A lone arginine stands among the aspartates, glutamates and hydrophobic side chains of this site on a YARHG domain-containing protein from an unclassified Hyphomicrobium. The binder is a nanobody. Every structure and binding outcome here comes from a prediction, and none from an experiment.

Target sequence: MKRAFYVVVALAFAGPAMAGDEDPARLCFEDVGCVQNRVIARADAERLGCDQLWTVRNGIFAARGYCFHTERGKQEFGNDGCRYPVQEDVPLNDFERANIRIIQSIEKRRGC

Starting nanobody: EVQLVESGGGLVQAGDSLRLSCTASGRTFSISLTAWFRQAPGKEREFVSVIRRSDGSTDYADSVRGRFSISADSAKNTVYLQMNSLKPEDTAVYYCAVRYYWIPGQQRPPSGYRHWGQGTQVTVSS

Backbone model:
Amino acid sequence: MKRAFYVVVALAFAGPAMAGDEDPARLCFEDVGCVQNRVIARADAERLGCDQLWTVRNGIFAARGYCFHTERGKQEFGNDGCRYPVQEDVPLNDFERANIRIIQSIEKRRGC
Amino acid sequence: EVQLVESGGGLVQAGDSLRLSCTASGRTFSISLTAWFRQAPGKEREFVSVIRRSDGSTDYADSVRGRFSISADSAKNTVYLQMNSLKPEDTAVYYCAVRYYWIPGQQRPPSGYRHWGQGTQVTVSS
């Protein structure tokens, strides 16, 4: 009696592995992409609602150590390990500043 | 605000399988990561698995790799955890959590997640 066991060698990829080469300090959003090393497309930001725009803009500040004063900011990002209680003191790079300006212009136009 | 509801927990025997569900409602559009954590009595909450919505990429704790599989159904706003070959040490309350952003290599710590479900109990008897 011979039992033929066909072992299907399933390659262990249920989906692509999450980043094996970690690129430190790169903040990314699904809607607009990474915000610390590129300027987002205005068209991408235009598709976002007020809550999403708020999340991207404040995420930039959170990643740089801003200490939120609003309950919304504390609840969304937390203040654990924050360093800058004054938003103007937060050390942003040129990409981050440009991205904030794009988002703020859209927020202002919509009355967010 | 997002609301997360876990389901599918229960009592099973060692070697059994179980599928957990995490269904999101409310602010679901921009979810970047959905993760599973677990907490056994007297222990800290520990990372189990995570999936990134946009590209389906996944990560697993070493203790579950090869036994657990995370997947998503975007039409239902639901993320699943298929748990095979369950062991008594898998006994815990399982929580789902979401994040609206992603930093490569920083997806595992529970302190990075601000939006949690209430959990579902999984008990694996020997």

Numbering runs sequentially along each chain and follows no antibody scheme. Changes are always in the binder, and each variant is built on and compared with the running best, initially the starting design.

## Variant 1

Problem: What happens when tyrosines replace charged residues in CDR1 and CDR2, with R27Y + D59Y?

Solution: The calculation disfavors it. Binder R27 starts with a salt bridge to target E76 and a hydrogen bond to T55, while binder D59 lies against target M18. Tyrosine cannot form that bridge, but the variant has no reliable pose, so the cause is uncertain.

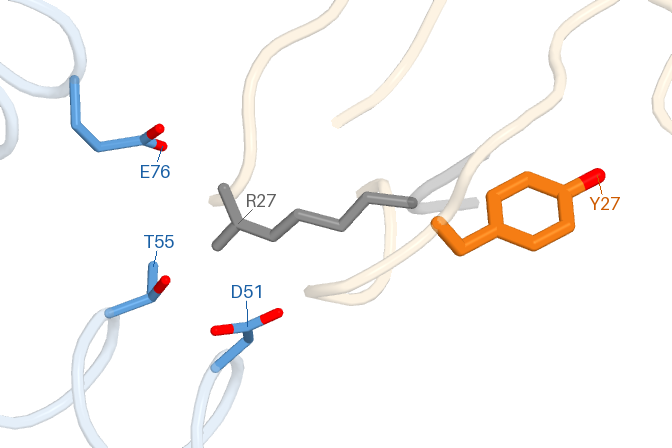
R27Y, laid onto the earlier pose near target D51, T55 and E76, with the old side chain gray, the new orange and target residues blue. These views use one predicted model apiece and draw its polar contacts as dashes; some don't hold up in repeat predictions, and the text doesn't count them.

## Variant 2

Problem: How does CDR3 respond to two small polar residues, Y100S + I103N?

Solution: The predicted effect is neutral. Binder S100 hydrogen-bonds to target E76, which the tyrosine only grazes, while N103 keeps target R26 but leaves L27. The pose shifts and binder R27 loses its bonds, so gains and losses may cancel.

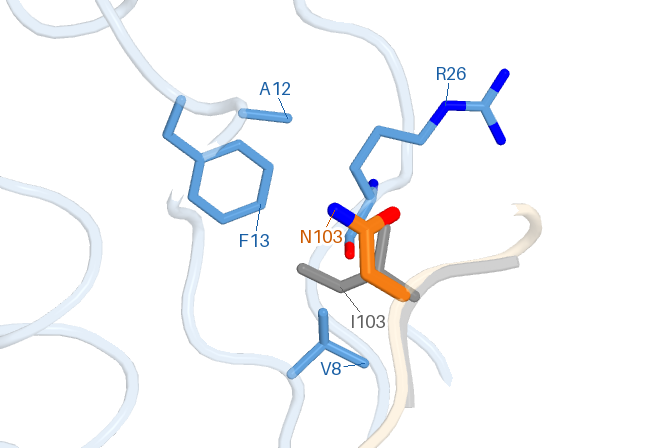
I103N near target V8, A12, F13 and R26, with the old binder laid onto the new pose.

## Variant 3

Problem: What do isoleucines in CDR2 and CDR3 do, in S57I + Y101I?

Solution: The modelled interaction gets weaker, and no dependable pose emerges. In the running best, binder S57 touches target P16 and M18, and Y101 rests against target L27, F29 and F77. Isoleucine may be too short for that hydrophobic patch, though either change could be responsible.

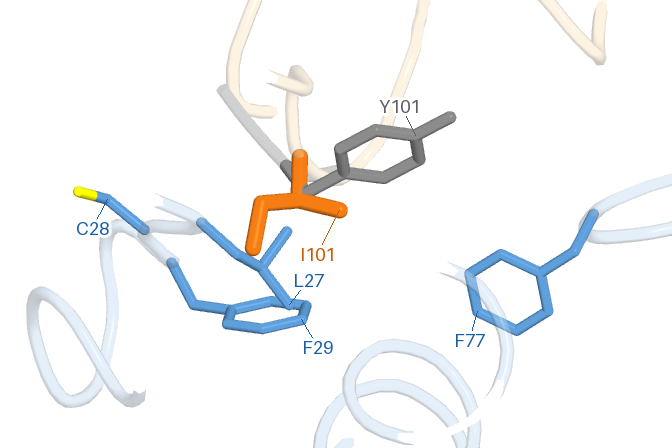
Y101I, laid onto the earlier pose beside target L27, F29 and F77.

## Variant 4

Problem: What follows from two hydrophobic swaps, I51M in CDR2 + I103L in CDR3?

Solution: Predicted binding holds level. Binder position 51 only brushes target M18 either way, and L103 keeps target L27 but lets go of R26. Elsewhere, binder F29 gains some packing and binder R27 loses its salt bridge.

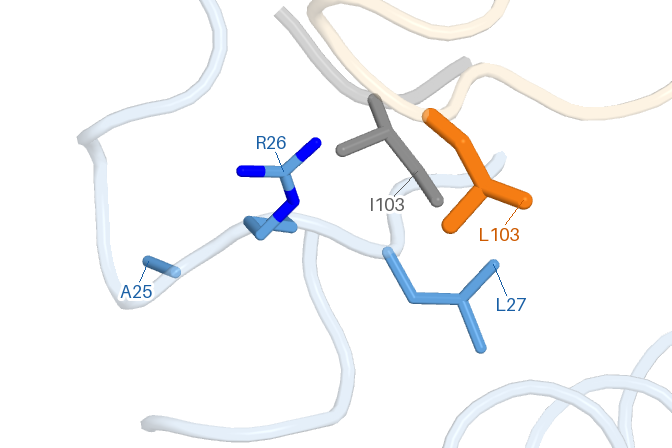
I103L beside target A25, R26 and L27.

## Variant 5

Problem: How does R27K + Y101L fare, keeping a charge in CDR1 and hydrophobic character in CDR3?

Solution: It is expected to hurt, and the model cannot place it with confidence. Lysine could in principle still pair with target E76, whereas leucine offers no ring to target F29 and F77. Suspicion falls on binder position 101, without proof.

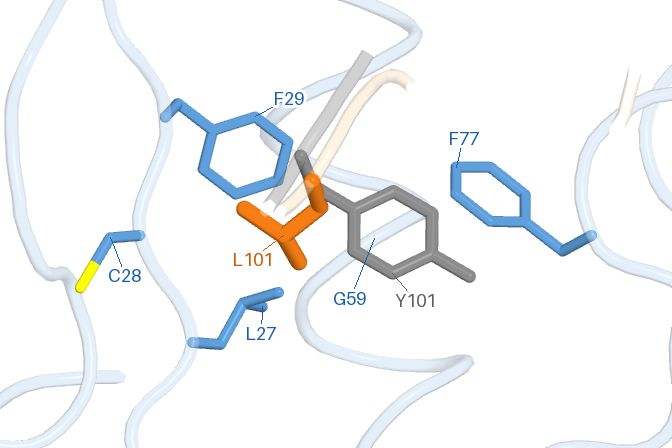
Y101L, laid onto the earlier pose beside target L27, F29 and F77.

## Variant 6

Problem: What comes of an acid in CDR2 and an amide in CDR3, S57E + I103Q?

Solution: The calculation shows little preference. Binder E57 gives up target P16 and M18, and Q103 retains only target L27. Contacts around target E30 rearrange, with binder R52 losing its salt bridge. Binder position 103 appears to accept varied side chains.

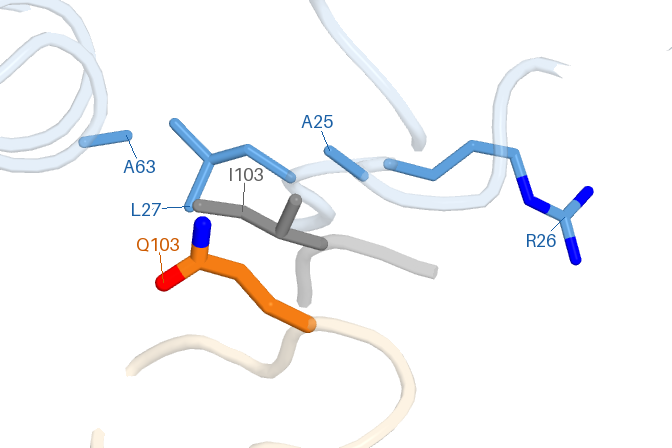
I103Q beside target R26, L27 and A63.

## Variant 7

Problem: What about a larger ring and a new charge in CDR3, Y101W + Q107K?

Solution: The modelled interaction is essentially unchanged. Despite a shifted pose, binder W101 covers target L27, F29 and F77 as tyrosine does, while K107 loses the glutamine's contact with target M18. A large aromatic may supply what isoleucine and leucine lack.

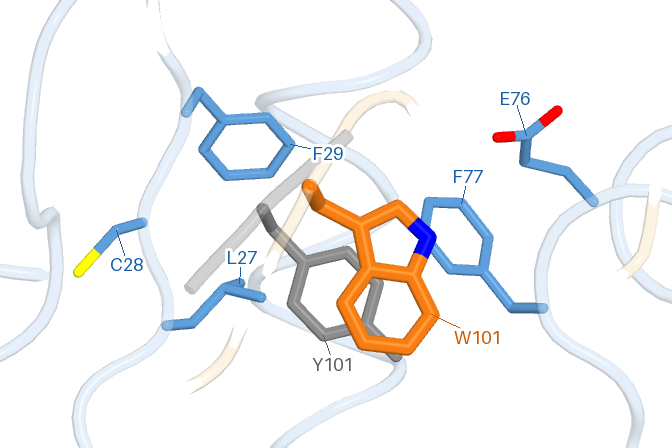
Y101W beside target L27, F29, E76 and F77.

## Variant 8

Problem: What is the effect of F29H in CDR1 + Q106R in CDR3?

Solution: The calculation strongly favors it, and it becomes the running best. Binder Q106 has no lasting contact, but R106 hydrogen-bonds to the backbone of target A62, F77 and G78. These lie around helix ends, where free carbonyls can suit arginine. Binder H29 abandons the phenylalanine's contact with target Q52 and only grazes E30.

The pose shifts: binder R27 disengages, while Y101 adds packing with target T55 and a bond to the E76 backbone. R106 is the likelier contributor, but neither change is tested alone.

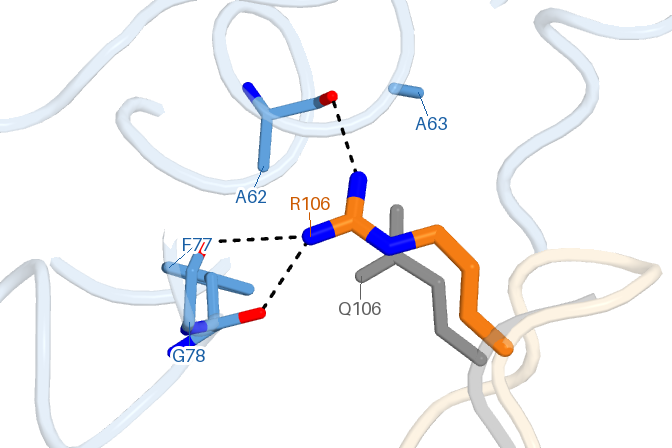
Q106R near target A62, F77 and G78, with the old binder laid onto the new pose.

## Variant 9

Problem: How does the design take G56S in CDR2 + R114Q in CDR3?

Solution: The predicted effect is strongly negative. In the running best, binder R114 forms salt bridges with target D51 and E76 and hydrogen-bonds to T55. Neutral Q114 holds only E76, and binder R106 loses two backbone bonds. Position 56 stays peripheral, so the missing charge probably matters most.

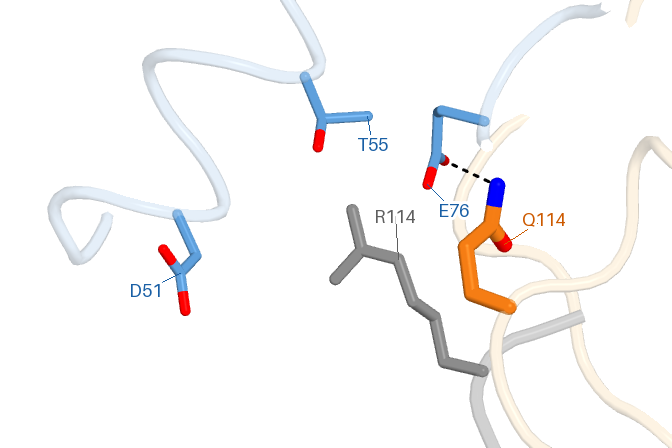
R114Q near target D51, T55 and E76.

## Variant 10

Problem: What if CDR1 and CDR2 each give up an arginine, with R27Y + R52I?

Solution: The modelled interaction gets much weaker. Binder R27 is already disengaged, and Y27 merely skims target Q52. Binder I52 removes a positive charge close to target R26 but makes no lasting contact, while binder V50 and S57 lose target M18. A loosened CDR2 may outweigh any relief from repulsion.

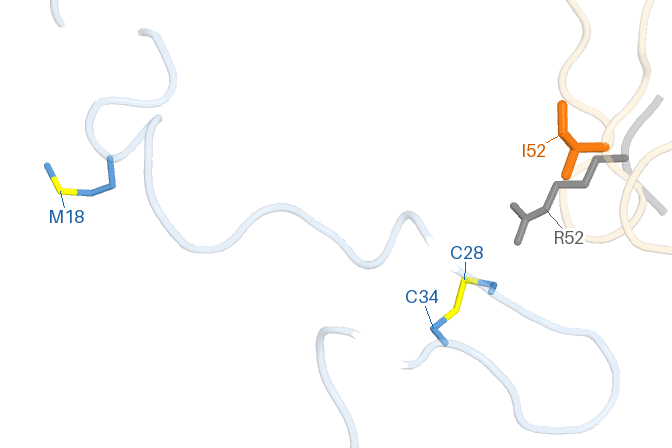
R52I near target M18, C28 and C34.

## Variant 11

Problem: What does S54P in CDR2 + Y101I in CDR3 do?

Solution: This is heavily disfavored by the calculation, with no trustworthy pose. Binder S54 hardly touches target E30, but Y101 now contacts target L27, F29, T55, E76 and F77. Isoleucine lacks both its ring and its hydroxyl, although proline may also distort CDR2.

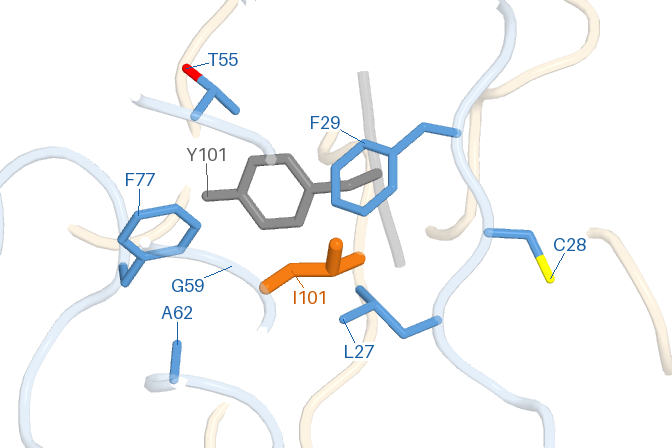
Y101I among target L27, F29, T55 and F77.

## Variant 12

Problem: How do H29R in CDR1 + Y101N in CDR3 compare?

Solution: They are expected to hurt badly, and the pose is unresolved. Binder H29 has only a glancing contact with target E30 to lose. Asparagine at 101 can hydrogen-bond, but probably cannot cover target L27, F29 and F77.

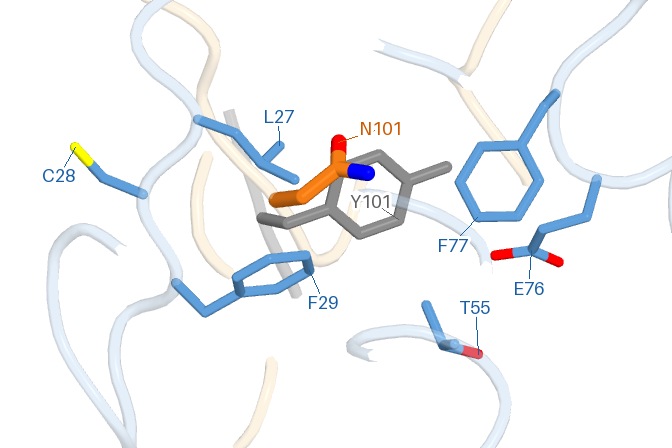
Y101N near target L27, F29, E76 and F77.

## Variant 13

Problem: What results from hydrophobic residues in CDR1 and CDR3, R27V + G112M?

Solution: Predicted binding falls sharply. Binder position 27 has no lasting contact before or after. Binder G112 shares a backbone hydrogen bond with target E76, which M112 loses, and Y101 also loosens from E76. CDR1 gains contacts without compensating. Glycine may permit a close approach or backbone shape that methionine prevents.

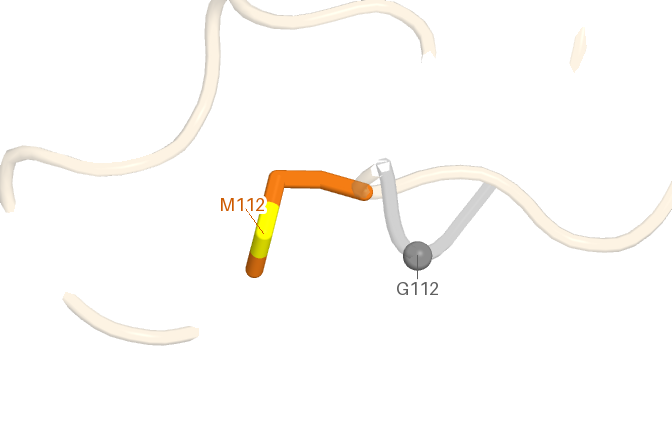
G112M, with the old binder laid onto the new pose and no target residue close enough to draw.

## Variant 14

Problem: What do two acids in CDR3, W102D + P104E, bring?

Solution: The predicted effect is positive, giving a new running best. Binder D102 trades tryptophan's contact with target M18 for a salt bridge to R26, keeping its backbone bond to target C28. Binder E104 still lies against target R26 and adds a backbone hydrogen bond to it, plausibly using the NH that proline lacks. Binder I103 gains target F77, although V50 and S57 lose target M18. Either change, or both, may account for the gain.

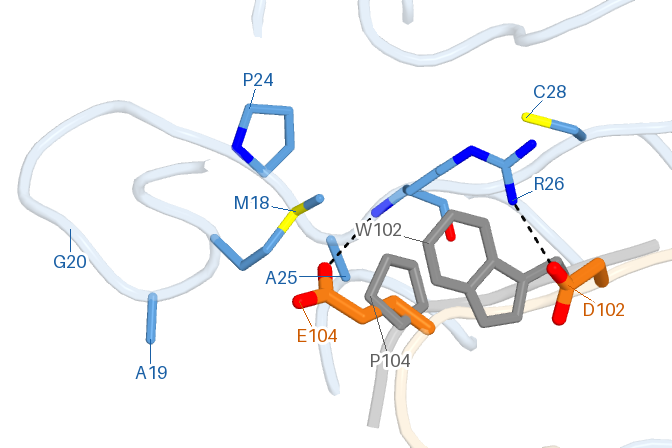
W102D + P104E near target M18, R26 and C28.

## Variant 15

Problem: What happens with two histidines in CDR3, Y101H + R114H?

Solution: The calculation disfavors them by a wide margin and settles on no pose. Histidine is smaller than the tyrosine covering target L27, F29 and F77. It is also shorter than the arginine bridging target D51 and E76, and mostly uncharged. Either loss could explain the result.

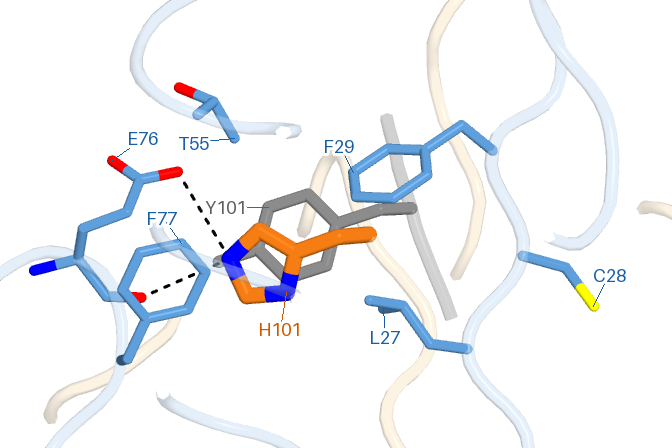
Y101H near target L27, F29, E76 and F77.

## Variant 16

Problem: How does S32T in CDR1 + E104Y in CDR3 perform?

Solution: The modelled interaction gets stronger, making this the running best. Binder T32 hydrogen-bonds to the backbone of target E30, which serine only brushes. Y104 keeps the backbone bond to target R26 and spreads across A17, D21, D23 and P24. A neutral ring plausibly suits this acidic loop better than glutamate does. Binder R52 also gains a salt bridge to target D21. The two changes' shares remain unknown.

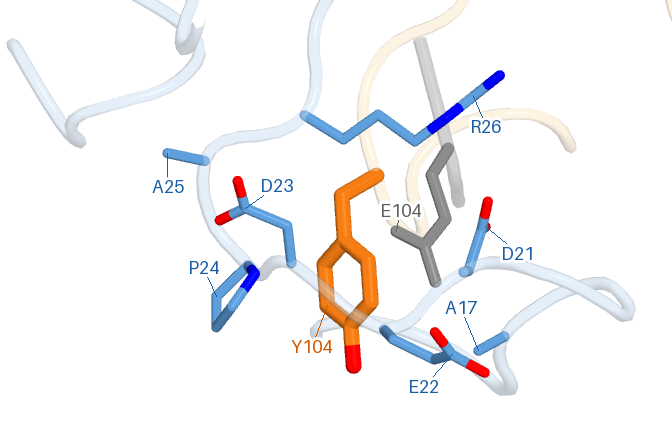
E104Y beside target A17, D21, D23, P24 and R26.

## Variant 17

Problem: What do two prolines in CDR3, Y104P + S111P, do?

Solution: They are expected to hurt. Binder P104 touches only target E22 and R26, losing the ring's broad packing and the backbone bond. Binder R52 switches from target D21 to E22, and T32 loses its bond to target E30. Position 111 stays marginal near target Q75 to G78, which points to 104 as the likelier cause.

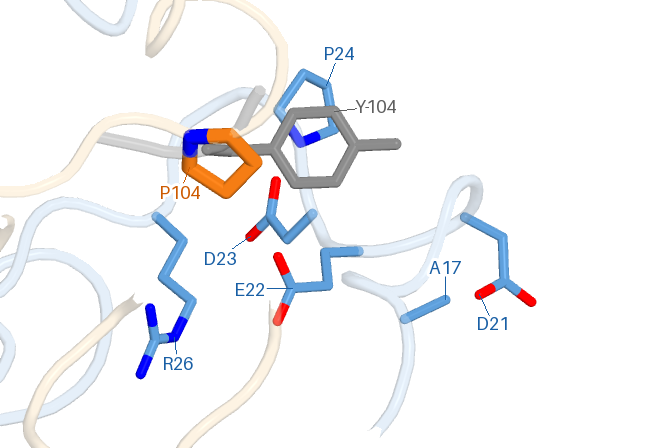
Y104P near target D21, E22, P24 and R26.

## What this target wants

The best design overall is variant 16, carrying F29H + S32T + W102D + P104Y + Q106R. The calculation strongly favors it over the start and models its interface with confidence.

Final sequence: EVQLVESGGGLVQAGDSLRLSCTASGRTHSITLTAWFRQAPGKEREFVSVIRRSDGSTDYADSVRGRFSISADSAKNTVYLQMNSLKPEDTAVYYCAVRYYDIYGRQRPPSGYRHWGQGTQVTVSS

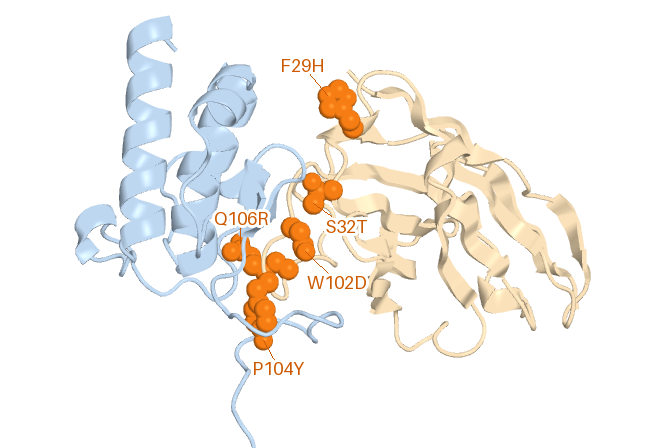
The final complex, with the target pale blue, the binder pale orange and side chains that differ from the start as orange spheres.

The predictions favor an interface carried mainly by CDR3, though paired changes make each position's role an inference. Binder position 101 wants a large aromatic against target L27, F29 and F77. Aspartate at 102 suits target R26, and tyrosine at 104 covers the neighboring loop. Both also make backbone bonds, to target C28 and R26 respectively, while 103 between them seems more tolerant.

Farther along the binder, the predictions favor arginine at 106 for the backbone of target A62 and F77, glycine at 112 beside target E76, and arginine at 114 for target D51 and E76. Binder T32 supports these at target E30, and binder R52 at target M18 and D21.

They argue against smaller residues at 101, proline at 104, bulk at 112, and giving up the arginines at 52 or 114.